# Side-chain swaps in a nanobody modelled against a VOC domain-containing protein

The target was a VOC domain-containing protein from Allobranchiibius.

Target sequence: MTQNTEPHAIQGAPSYIELGVEDADRARAFYGALFGWRMNGAAGPGQASTGGLNIGIHDHDPSSLLEVFFTVHDLDSAIAKVAELGGRIVGDIHAESAEFGRWVECDDDQGVRFGLRQPAG

Starting nanobody (both chains numbered sequentially, without an antibody numbering scheme): QVQLQESGGGLVQAGGSLRLSCAASGNVSNIHEMGWYRQAPGKEREFVAGITDRGTLYADSVKGRFTISRDNAKNTVYLQMNSLKPEDTAVYYCAAQLRVLGRDYWGQGTQVTVSS

Predicted structure:
């Protein structure tokens, strides 16, 4: 029996990070030099992979935030639990892609923004 | 599937003002950022202004003259362009940037022409 033990498939594990920056080319340079990230494309917004966890970089984004998306095995149950624990859903639940799955943004009970995703399959 | 419809372009004298509008429809809940880009003849498309629920950002060339705003009830963003200069002449495109794996969606563009 084969078990999936990849960190991004574990309930509650971070599995995607979105970085909103004013200048994606500067972010590419900074994180490329610091961490050796390899970005798709030549310039501007894009994605880096760090061994199973993708980093999405948005350009011209005044948020200046890192937003972490955590894996859950059952998004509907997780959403109900967020509300029970004093958090809230931000916006709508979004349809899956084959790669990302169903997802939603949340605020915890102190207003910290994070994402939940239920991978497809 | 997000559809963007621009309006408000036209011909204006230098020093004048125009207000562009961009109405978004379709699956608008995915939209993280809406904004404006422009492309002058023979030049690359350039960022003008962007807005998210956390703030606004402007290209240096338009700061103090252009203002982006949003009416969430109408899913519409506006670009108020004051003190227009001939170098502001371009096709102005509304754009929407989606969260996660999203692609940018673009309007068809609206021409702004600033005469001296």
């Amino acid at each position: 029996m084969t078990q999936n033990t990849e960190p991004h498939a574990i309930q509650g594990a971070p599995s995607y990070i979105e970085l909103g920056v004013e200048d994606a080319d500067r972010a590419r340079a900074f994180y490329g030099a610091l961490f050796g990230w390899r970005m798709n494309g030549a310039a501007g917004p894009g994605q880096a992979s760090t061994g199973g966890l993708n980093i999405g970089i948005h350009d011209h984004d005044p948020s200046s935030l890192l937003e972490v998306f955590f894996t859950v095995h059952d998004l509907d149950s997780a959403i109900a639990k967020v509300a029970e624990l004093g958090g809230r859903i931000v916006g709508d639940i979004h349809a899956e892609s084959a790669e990302f799955g169903r997802w939603v943004e949340c605020d915890d009970d102190q207003g910290v923004r994070f994402g939940l995703r239920q991978p497809a399959g | 599937q997000v559809q963007l419809q621009e309006s408000g372009g036209g011909l204006v004298q230098a020093g004048g003002s125009l207000r562009l509008s961009c109405a978004a429809s379709g699956n608008v809940s995915n939209i993280h950022e809406m904004g404006w880009y422009r492309q002058a003849p023979g030049k690359e498309r350039e960022f003008v202004a962007g807005i998210t629920d956390r703030g606004t950002l402007y290209a240096d060339s338009v700061k103090g003259r252009f203002t982006i705003s949003r009416d969430n009830a109408k899913n519409t963003v506006y670009l108020q362009m004051n003190s227009l200069k001939p170098e502001d002449t371009a096709v102005y495109y509304c754009a929407a940037q989606l969260r996660v794996l999203g692609r940018d969606y673009w309007g068809q563009g609206t021409q702004v022409t600033v005469s001296s």

All structures and effects on binding reported here were predicted computationally, not measured in a laboratory.

## CDR3 and CDR1 near target His58

The first candidate carried Q97E in CDR3 and ranked level with the template, the best design at that point. Like glutamine, the similarly sized glutamate lay against target His58 and hydrogen-bonded to it. The swap was not kept.

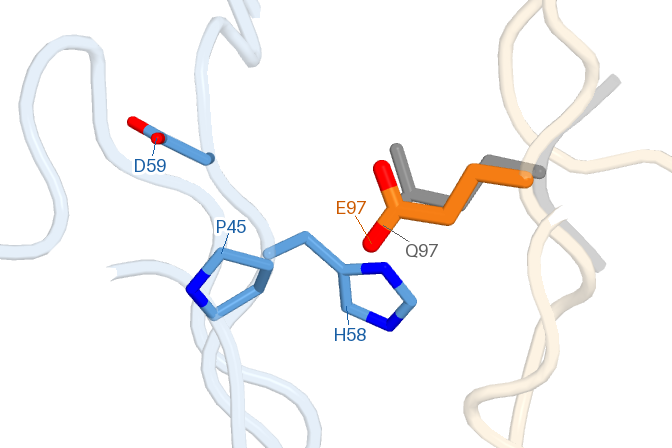
Q97E beside target Pro45, His58 and Asp59, with the old side chain gray, the new one orange and target residues blue. Throughout, dashed lines are the polar contacts of just the one model drawn; a bond that most other predictions lack is treated as absent in the text.

With H32E in CDR1, computed binding went down sharply. Binder His32 had rested against target His58 and Asp61, hydrogen-bonding to the latter, whereas the glutamate candidate could not be placed reliably. Repulsion from Asp61 was a plausible cause.

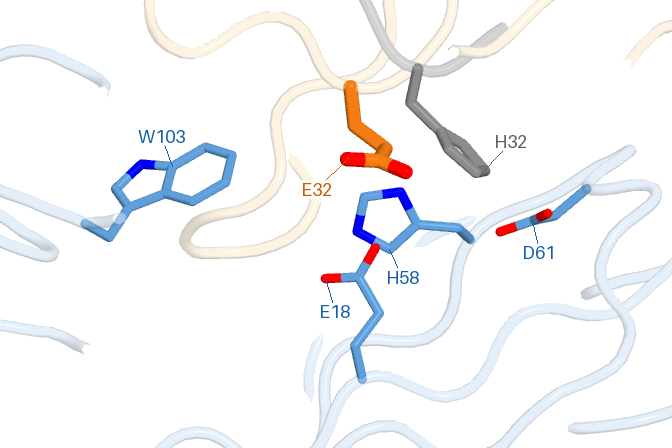
H32E with target Glu18, His58, Asp61 and Trp103.

N30T, T56W and L98Y, one in each CDR, together ranked lower. Thr30 still touched target His94 but lacked the asparagine's hydrogen bond, and binder Gln97 lost its hold on target His58. The new aromatic rings only grazed the target, so their bulk apparently offered little in return.

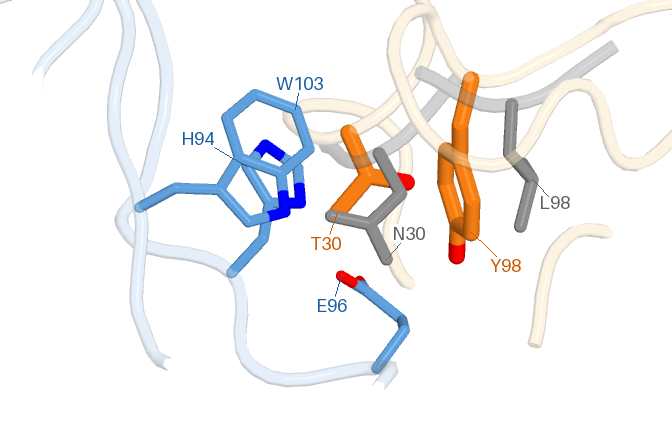
N30T and L98Y with target His94, Glu96 and Trp103.

## CDR2 beside the target's His60 loop

Combining E33P in CDR1, L57Q in CDR2 and L101I in CDR3 left the modelled interaction about as strong as before. Binder Leu57 had lain across target Glu22, His60 and Pro62. Glutamine stayed against His60 and hydrogen-bonded to Glu22, perhaps offsetting the lost Pro62 contact. Binder positions 33 and 101 remained marginal, and the template was unchanged.

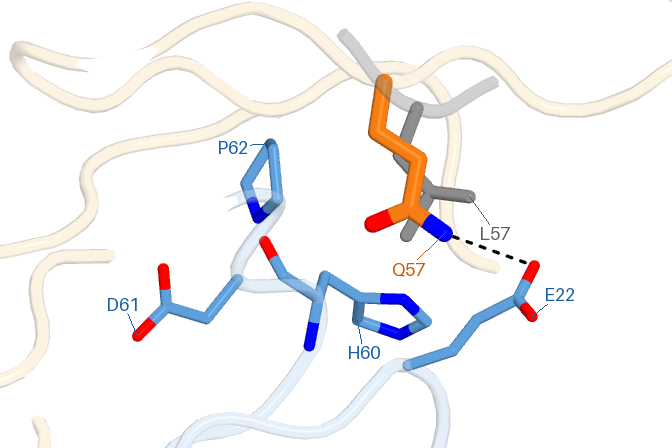
L57Q with target Glu22, His60, Asp61 and Pro62.

L57K alone was expected to hurt. Although lysine might have paired with target Glu22, no dependable binding arrangement emerged. A flexible, charged chain may have been a poor substitute for leucine against the rings of target His60 and Pro62.

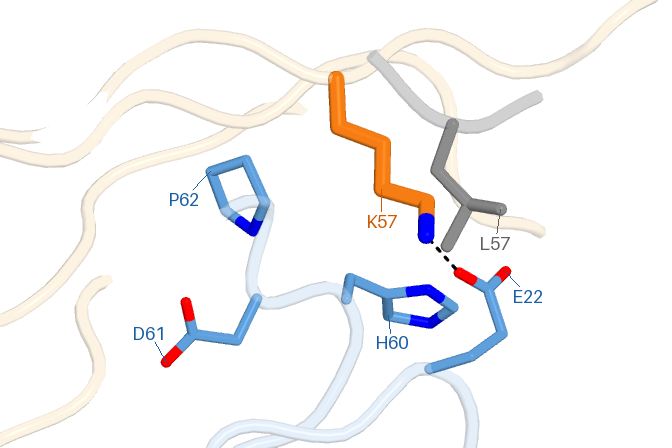
L57K with target Glu22, His60, Asp61 and Pro62.

## CDR3, CDR1 and the target's acidic residues

The modelled interaction got weaker with R99Y in CDR3. Binder Arg99 had formed salt bridges with Glu18, Glu67 and Glu105 on the target's strands. Tyrosine kept contact with target Trp103 and hydrogen-bonded to Glu105, but the salt bridges disappeared, as did the bond from the binder's Val100 backbone to target Glu18. The rigid ring may have fitted this site poorly.

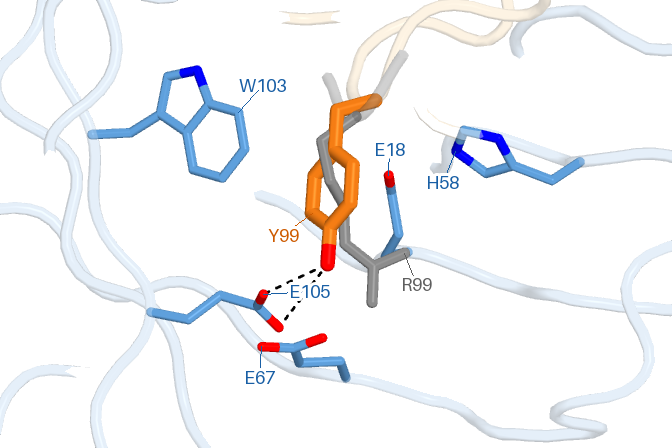
R99Y with target Glu18, His58, Glu67, Trp103 and Glu105.

D104R, also in CDR3, ranked higher. The aspartate had made no lasting contact, whereas arginine reached target Pro45 and formed a salt bridge with Asp59, suggesting that a long, positive side chain suited this acidic loop. The nanobody also shifted: its His32 traded a bond to target Asp61 for one to the Asp59 backbone, and its Tyr37 and Thr52 left target His60 and Pro62, respectively. This candidate became the template.

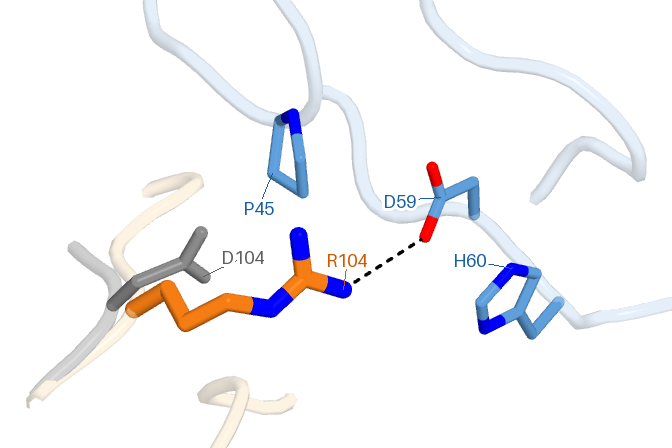
D104R with target Pro45, Asp59 and His60, the old binder laid onto the new pose.

Computed binding went down with H32R and E33I in CDR1 plus R103K in CDR3. Arg32 gained salt bridges to target Glu18 and Asp61, but Ile33 could not reproduce the glutamate's hydrogen bond to target His60, and Lys103 lost the arginine's salt bridge to target Glu99. The nanobody moved again, and its Gln97 let go of target Pro45 and Asp59. The new charge pairs apparently did not cover these losses.

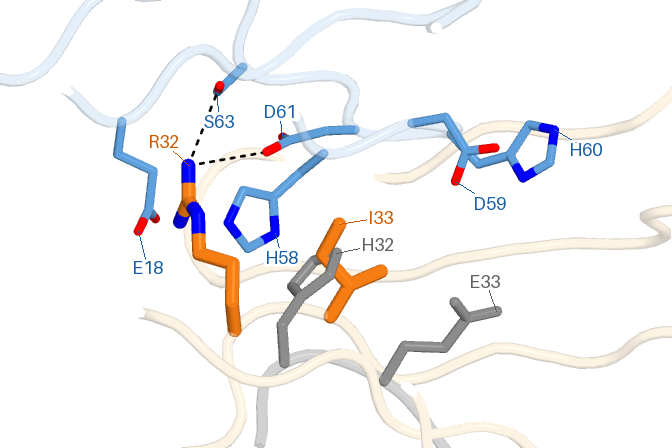
H32R and E33I with target Glu18, His58, Asp59, His60, Asp61 and Ser63.

A candidate bearing N30H, L57A and R99K, one per CDR, ranked far lower. His30 touched target His94 in place of Trp103, and the small Ala57 no longer reached target His60. Lys99 preserved salt bridges to target Glu67 and Glu105 but lost arginine's contacts with His58 and Trp103. Reduced packing was a likely contributor, though no swap could be singled out.

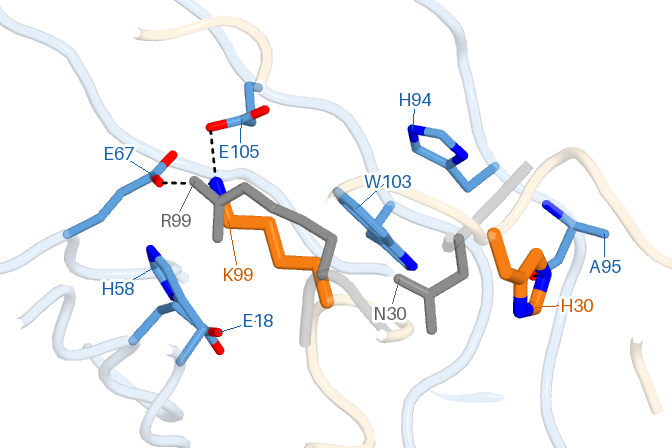
R99K and N30H with target Glu18, His58, Glu67, His94, Ala95, Trp103 and Glu105.

## CDR3 against the target's aromatic residues

The single CDR3 swap L101W weakened the modelled interaction. Tryptophan retained leucine's contacts with target Tyr16, Gln47, Glu99 and Phe100 and extended to Asn54. However, its backbone no longer bonded to target Gln47, and the backbone bond between binder Gly102 and target Gly46 was lost. In this template, the larger ring seemed to disturb the loop's fit.

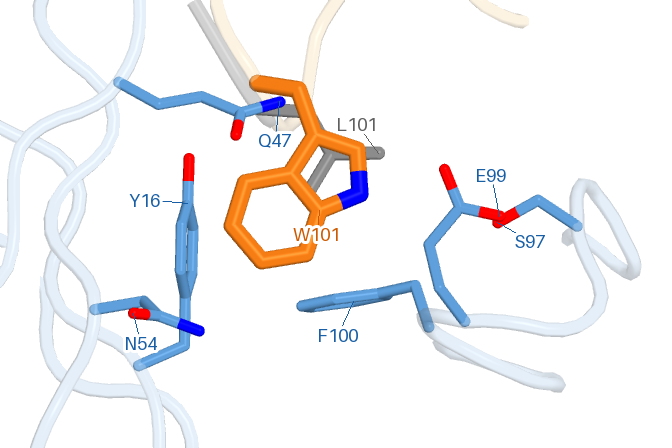
L101W with target Tyr16, Gln47, Asn54, Ser97, Glu99 and Phe100.

When L101W was accompanied by E33V in CDR1 and R99M in CDR3, computed binding went up. Val33 touched target Asp61 and removed a negative charge from beside Asp59. Met99 gave up the salt bridges but nestled among target Glu18, Phe69, Trp103 and Glu105, while Trp101 again reached Asn54.

Because L101W alone had ranked lower on the same template, the gain depended on one or both of its companions. Relief of repulsion and a flexible, nonpolar fit beside the aromatic rings were both possible reasons. All three swaps entered the template.

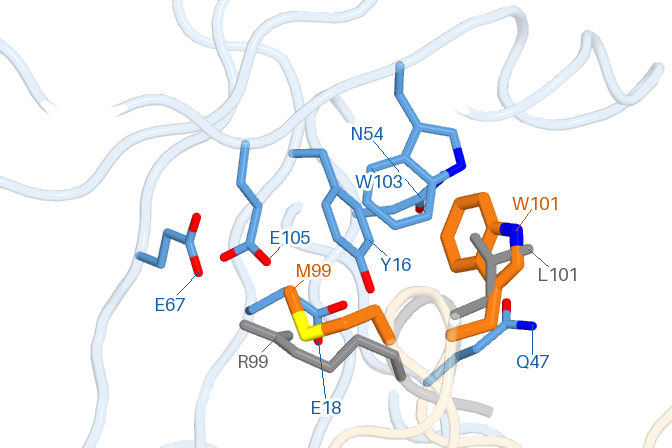
L101W and R99M with target Tyr16, Glu18, Gln47, Asn54, Glu67, Trp103 and Glu105.

N30H in CDR1, together with V100I and R104Y in CDR3, was expected to hurt. His30 preserved the hydrogen bond to target His94, and Ile100 added target Phe69 to valine's contacts. Tyr104 lay against target Pro45 as arginine had, although binder Gln97 lost touch with that proline. Removing positive charge near an acidic loop may have mattered, but the contacts gave no clear explanation.

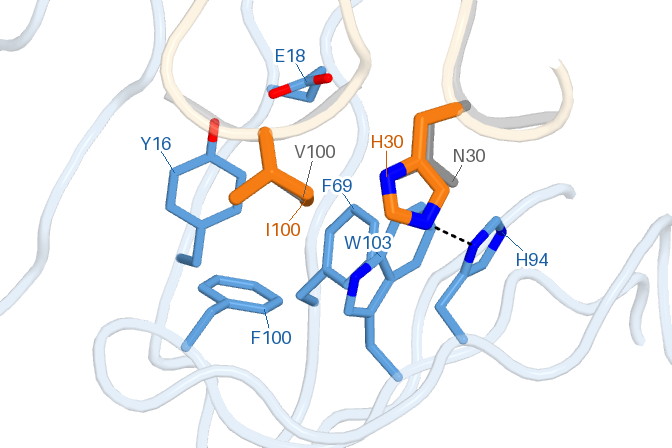
V100I and N30H with target Tyr16, Glu18, Phe69, His94, Phe100 and Trp103.

## CDR2 around target Pro62 and neighboring contacts

L57F in CDR2 ranked below the template. Phenylalanine covered target His60 and Pro62 but, unlike leucine, missed Glu22. Binder Thr52 and Arg54 also lost their contacts with target Ser63, suggesting that the ring had unsettled CDR2 even as binder Arg104 regained its salt bridge to target Asp59.

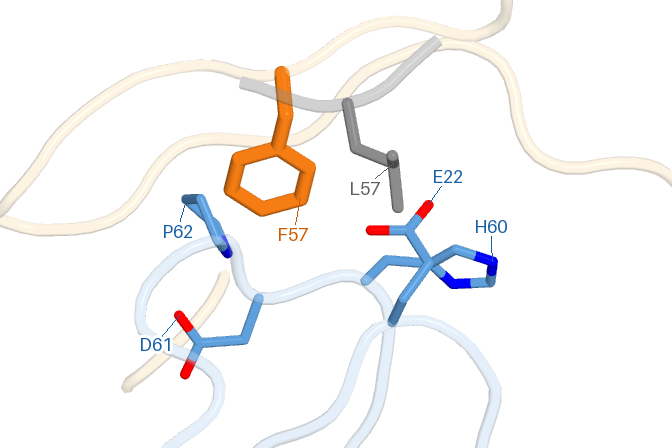
L57F with target Glu22, His60, Asp61 and Pro62.

The modelled interaction became much weaker with G50D, G55I and T56S, all in CDR2. The original residues had only brushed target Pro62, yet the candidate had no reliable placement. Replacing glycines could have strained or crowded the loop, and Asp50 brought negative charge toward an acidic surface, but these causes could not be separated.

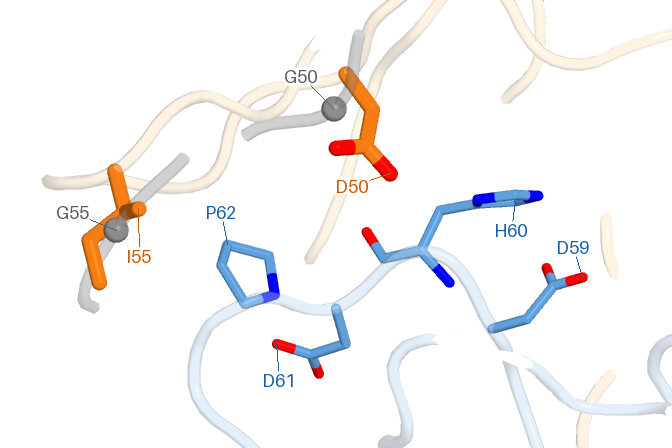
G50D and G55I with target Asp59, His60, Asp61 and Pro62.

T52N in CDR2, with Q97E and V100I in CDR3, was expected to help. Asn52 kept threonine's contacts with target Pro62 and Ser63, and its amide added a hydrogen bond to Asp61. Glu97 gained a hydrogen bond to target His58, the larger Ile100 reached target Phe69, and binder Gly102 recovered its backbone bond with target Gly46.

Q97E had been neutral in the starting design, and V100I had appeared in a lower-ranking combination, so the credit belonged to the set. It was carried forward as the template.

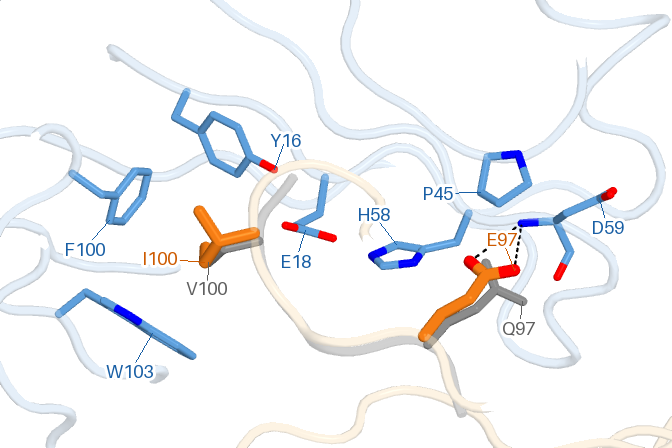
V100I and Q97E with target Tyr16, Glu18, Pro45, His58, Asp59, Phe100 and Trp103.

S29H in CDR1, plus I51M and G55L in CDR2, lowered computed binding. Like their predecessors, His29 only skimmed target Asp92 and His94, and Met51 hardly met target Pro62. Leu55 made firmer contact with that proline, while binder Arg54 lost target Ser63. These small changes did not clearly account for the decline, though CDR2 may have depended on glycine's flexibility.

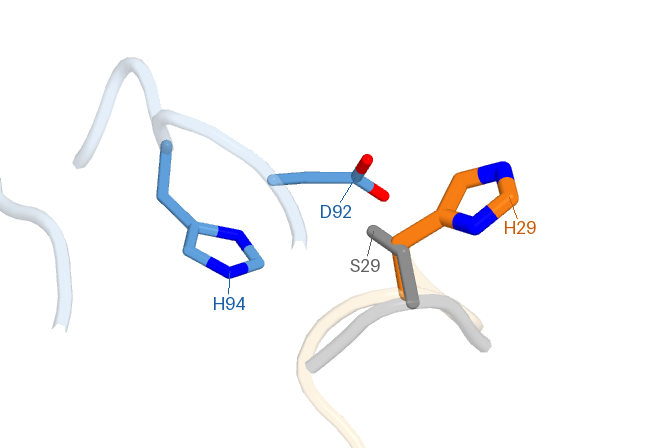
S29H with target Asp92 and His94.

## CDR3 along target Asp59 and Gly46

The CDR3 swaps E97D, I100W and G102A ranked far below the template. The shorter Asp97 lost glutamate's packing and its hydrogen bonds to target His58 and the Asp59 backbone, leaving its charge near that of Asp59. Trp100 no longer touched target Phe69, and Ala102 met target Gly46 without glycine's backbone bond. Together, these losses suggested that the loop needed closely matched side-chain lengths.

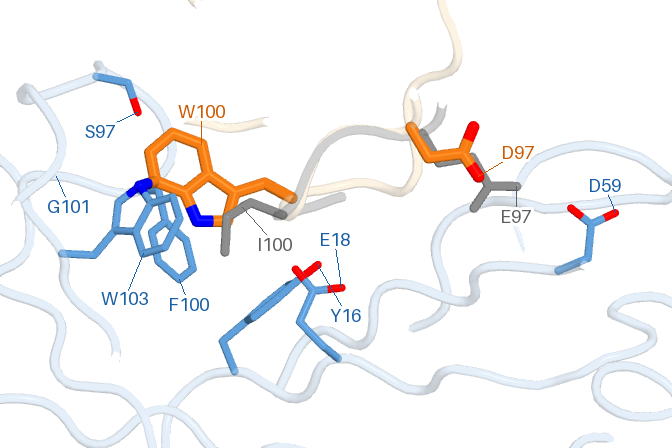
I100W and E97D with target Tyr16, Glu18, Asp59, Ser97, Phe100, Gly101 and Trp103.

## The complete interface

The best design carried E33V, T52N, Q97E, R99M, V100I, L101W and D104R. It ranked far higher than the starting nanobody, and its interface was predicted with confidence.

Final sequence: QVQLQESGGGLVQAGGSLRLSCAASGNVSNIHVMGWYRQAPGKEREFVAGINDRGTLYADSVKGRFTISRDNAKNTVYLQMNSLKPEDTAVYYCAAELMIWGRRYWGQGTQVTVSS

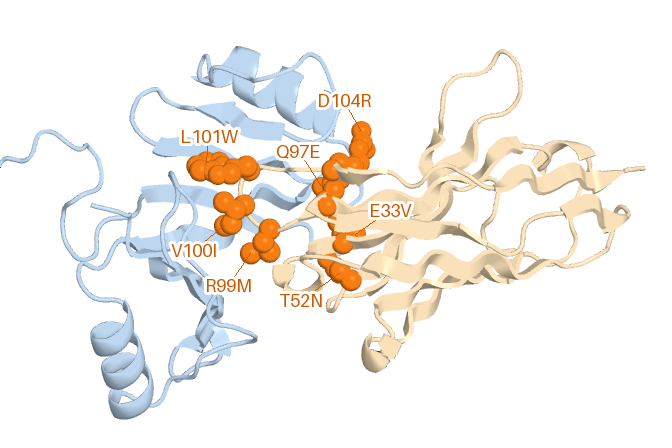
The final complex, with the target pale blue, the binder pale orange and side chains that differ from the start shown as orange spheres.

## What the predictions favored against this target

The predictions favored a nonpolar CDR3 segment over target Tyr16, Phe69, Phe100 and Trp103. Methionine at binder position 99, isoleucine at 100 and tryptophan at 101 filled this role, though each was adopted only in combination. Backbone hydrogen bonds from this segment and binder Gly102 reached target Glu18, Tyr16 and Gly46.

Along the target loop from Asp59 to Ser63 and the adjoining His58, the preferred binder offered hydrogen-bonding side chains in His32, Asn52 and a full-length glutamate at 97, where glutamine had also served. Its Leu57 and framework Tyr37 and Phe47 lay against target His60, while its Asn30 touched target His94 and Trp103. Positive charge at binder position 104, near target Asp59, gave the only predicted gain traceable to a single swap.

Swaps to avoid, on these predictions, were glutamate at binder position 32, lysine or phenylalanine at 57, tyrosine at 99, and tryptophan at 101 without its companions. Combinations that shortened residue 97 or replaced the glycines at 50, 55 or 102 also ranked lower. Despite the target's many acidic residues, salt bridges alone were a poor guide, and the predictions appeared to favor them only when the surrounding packing and hydrogen bonds also fitted.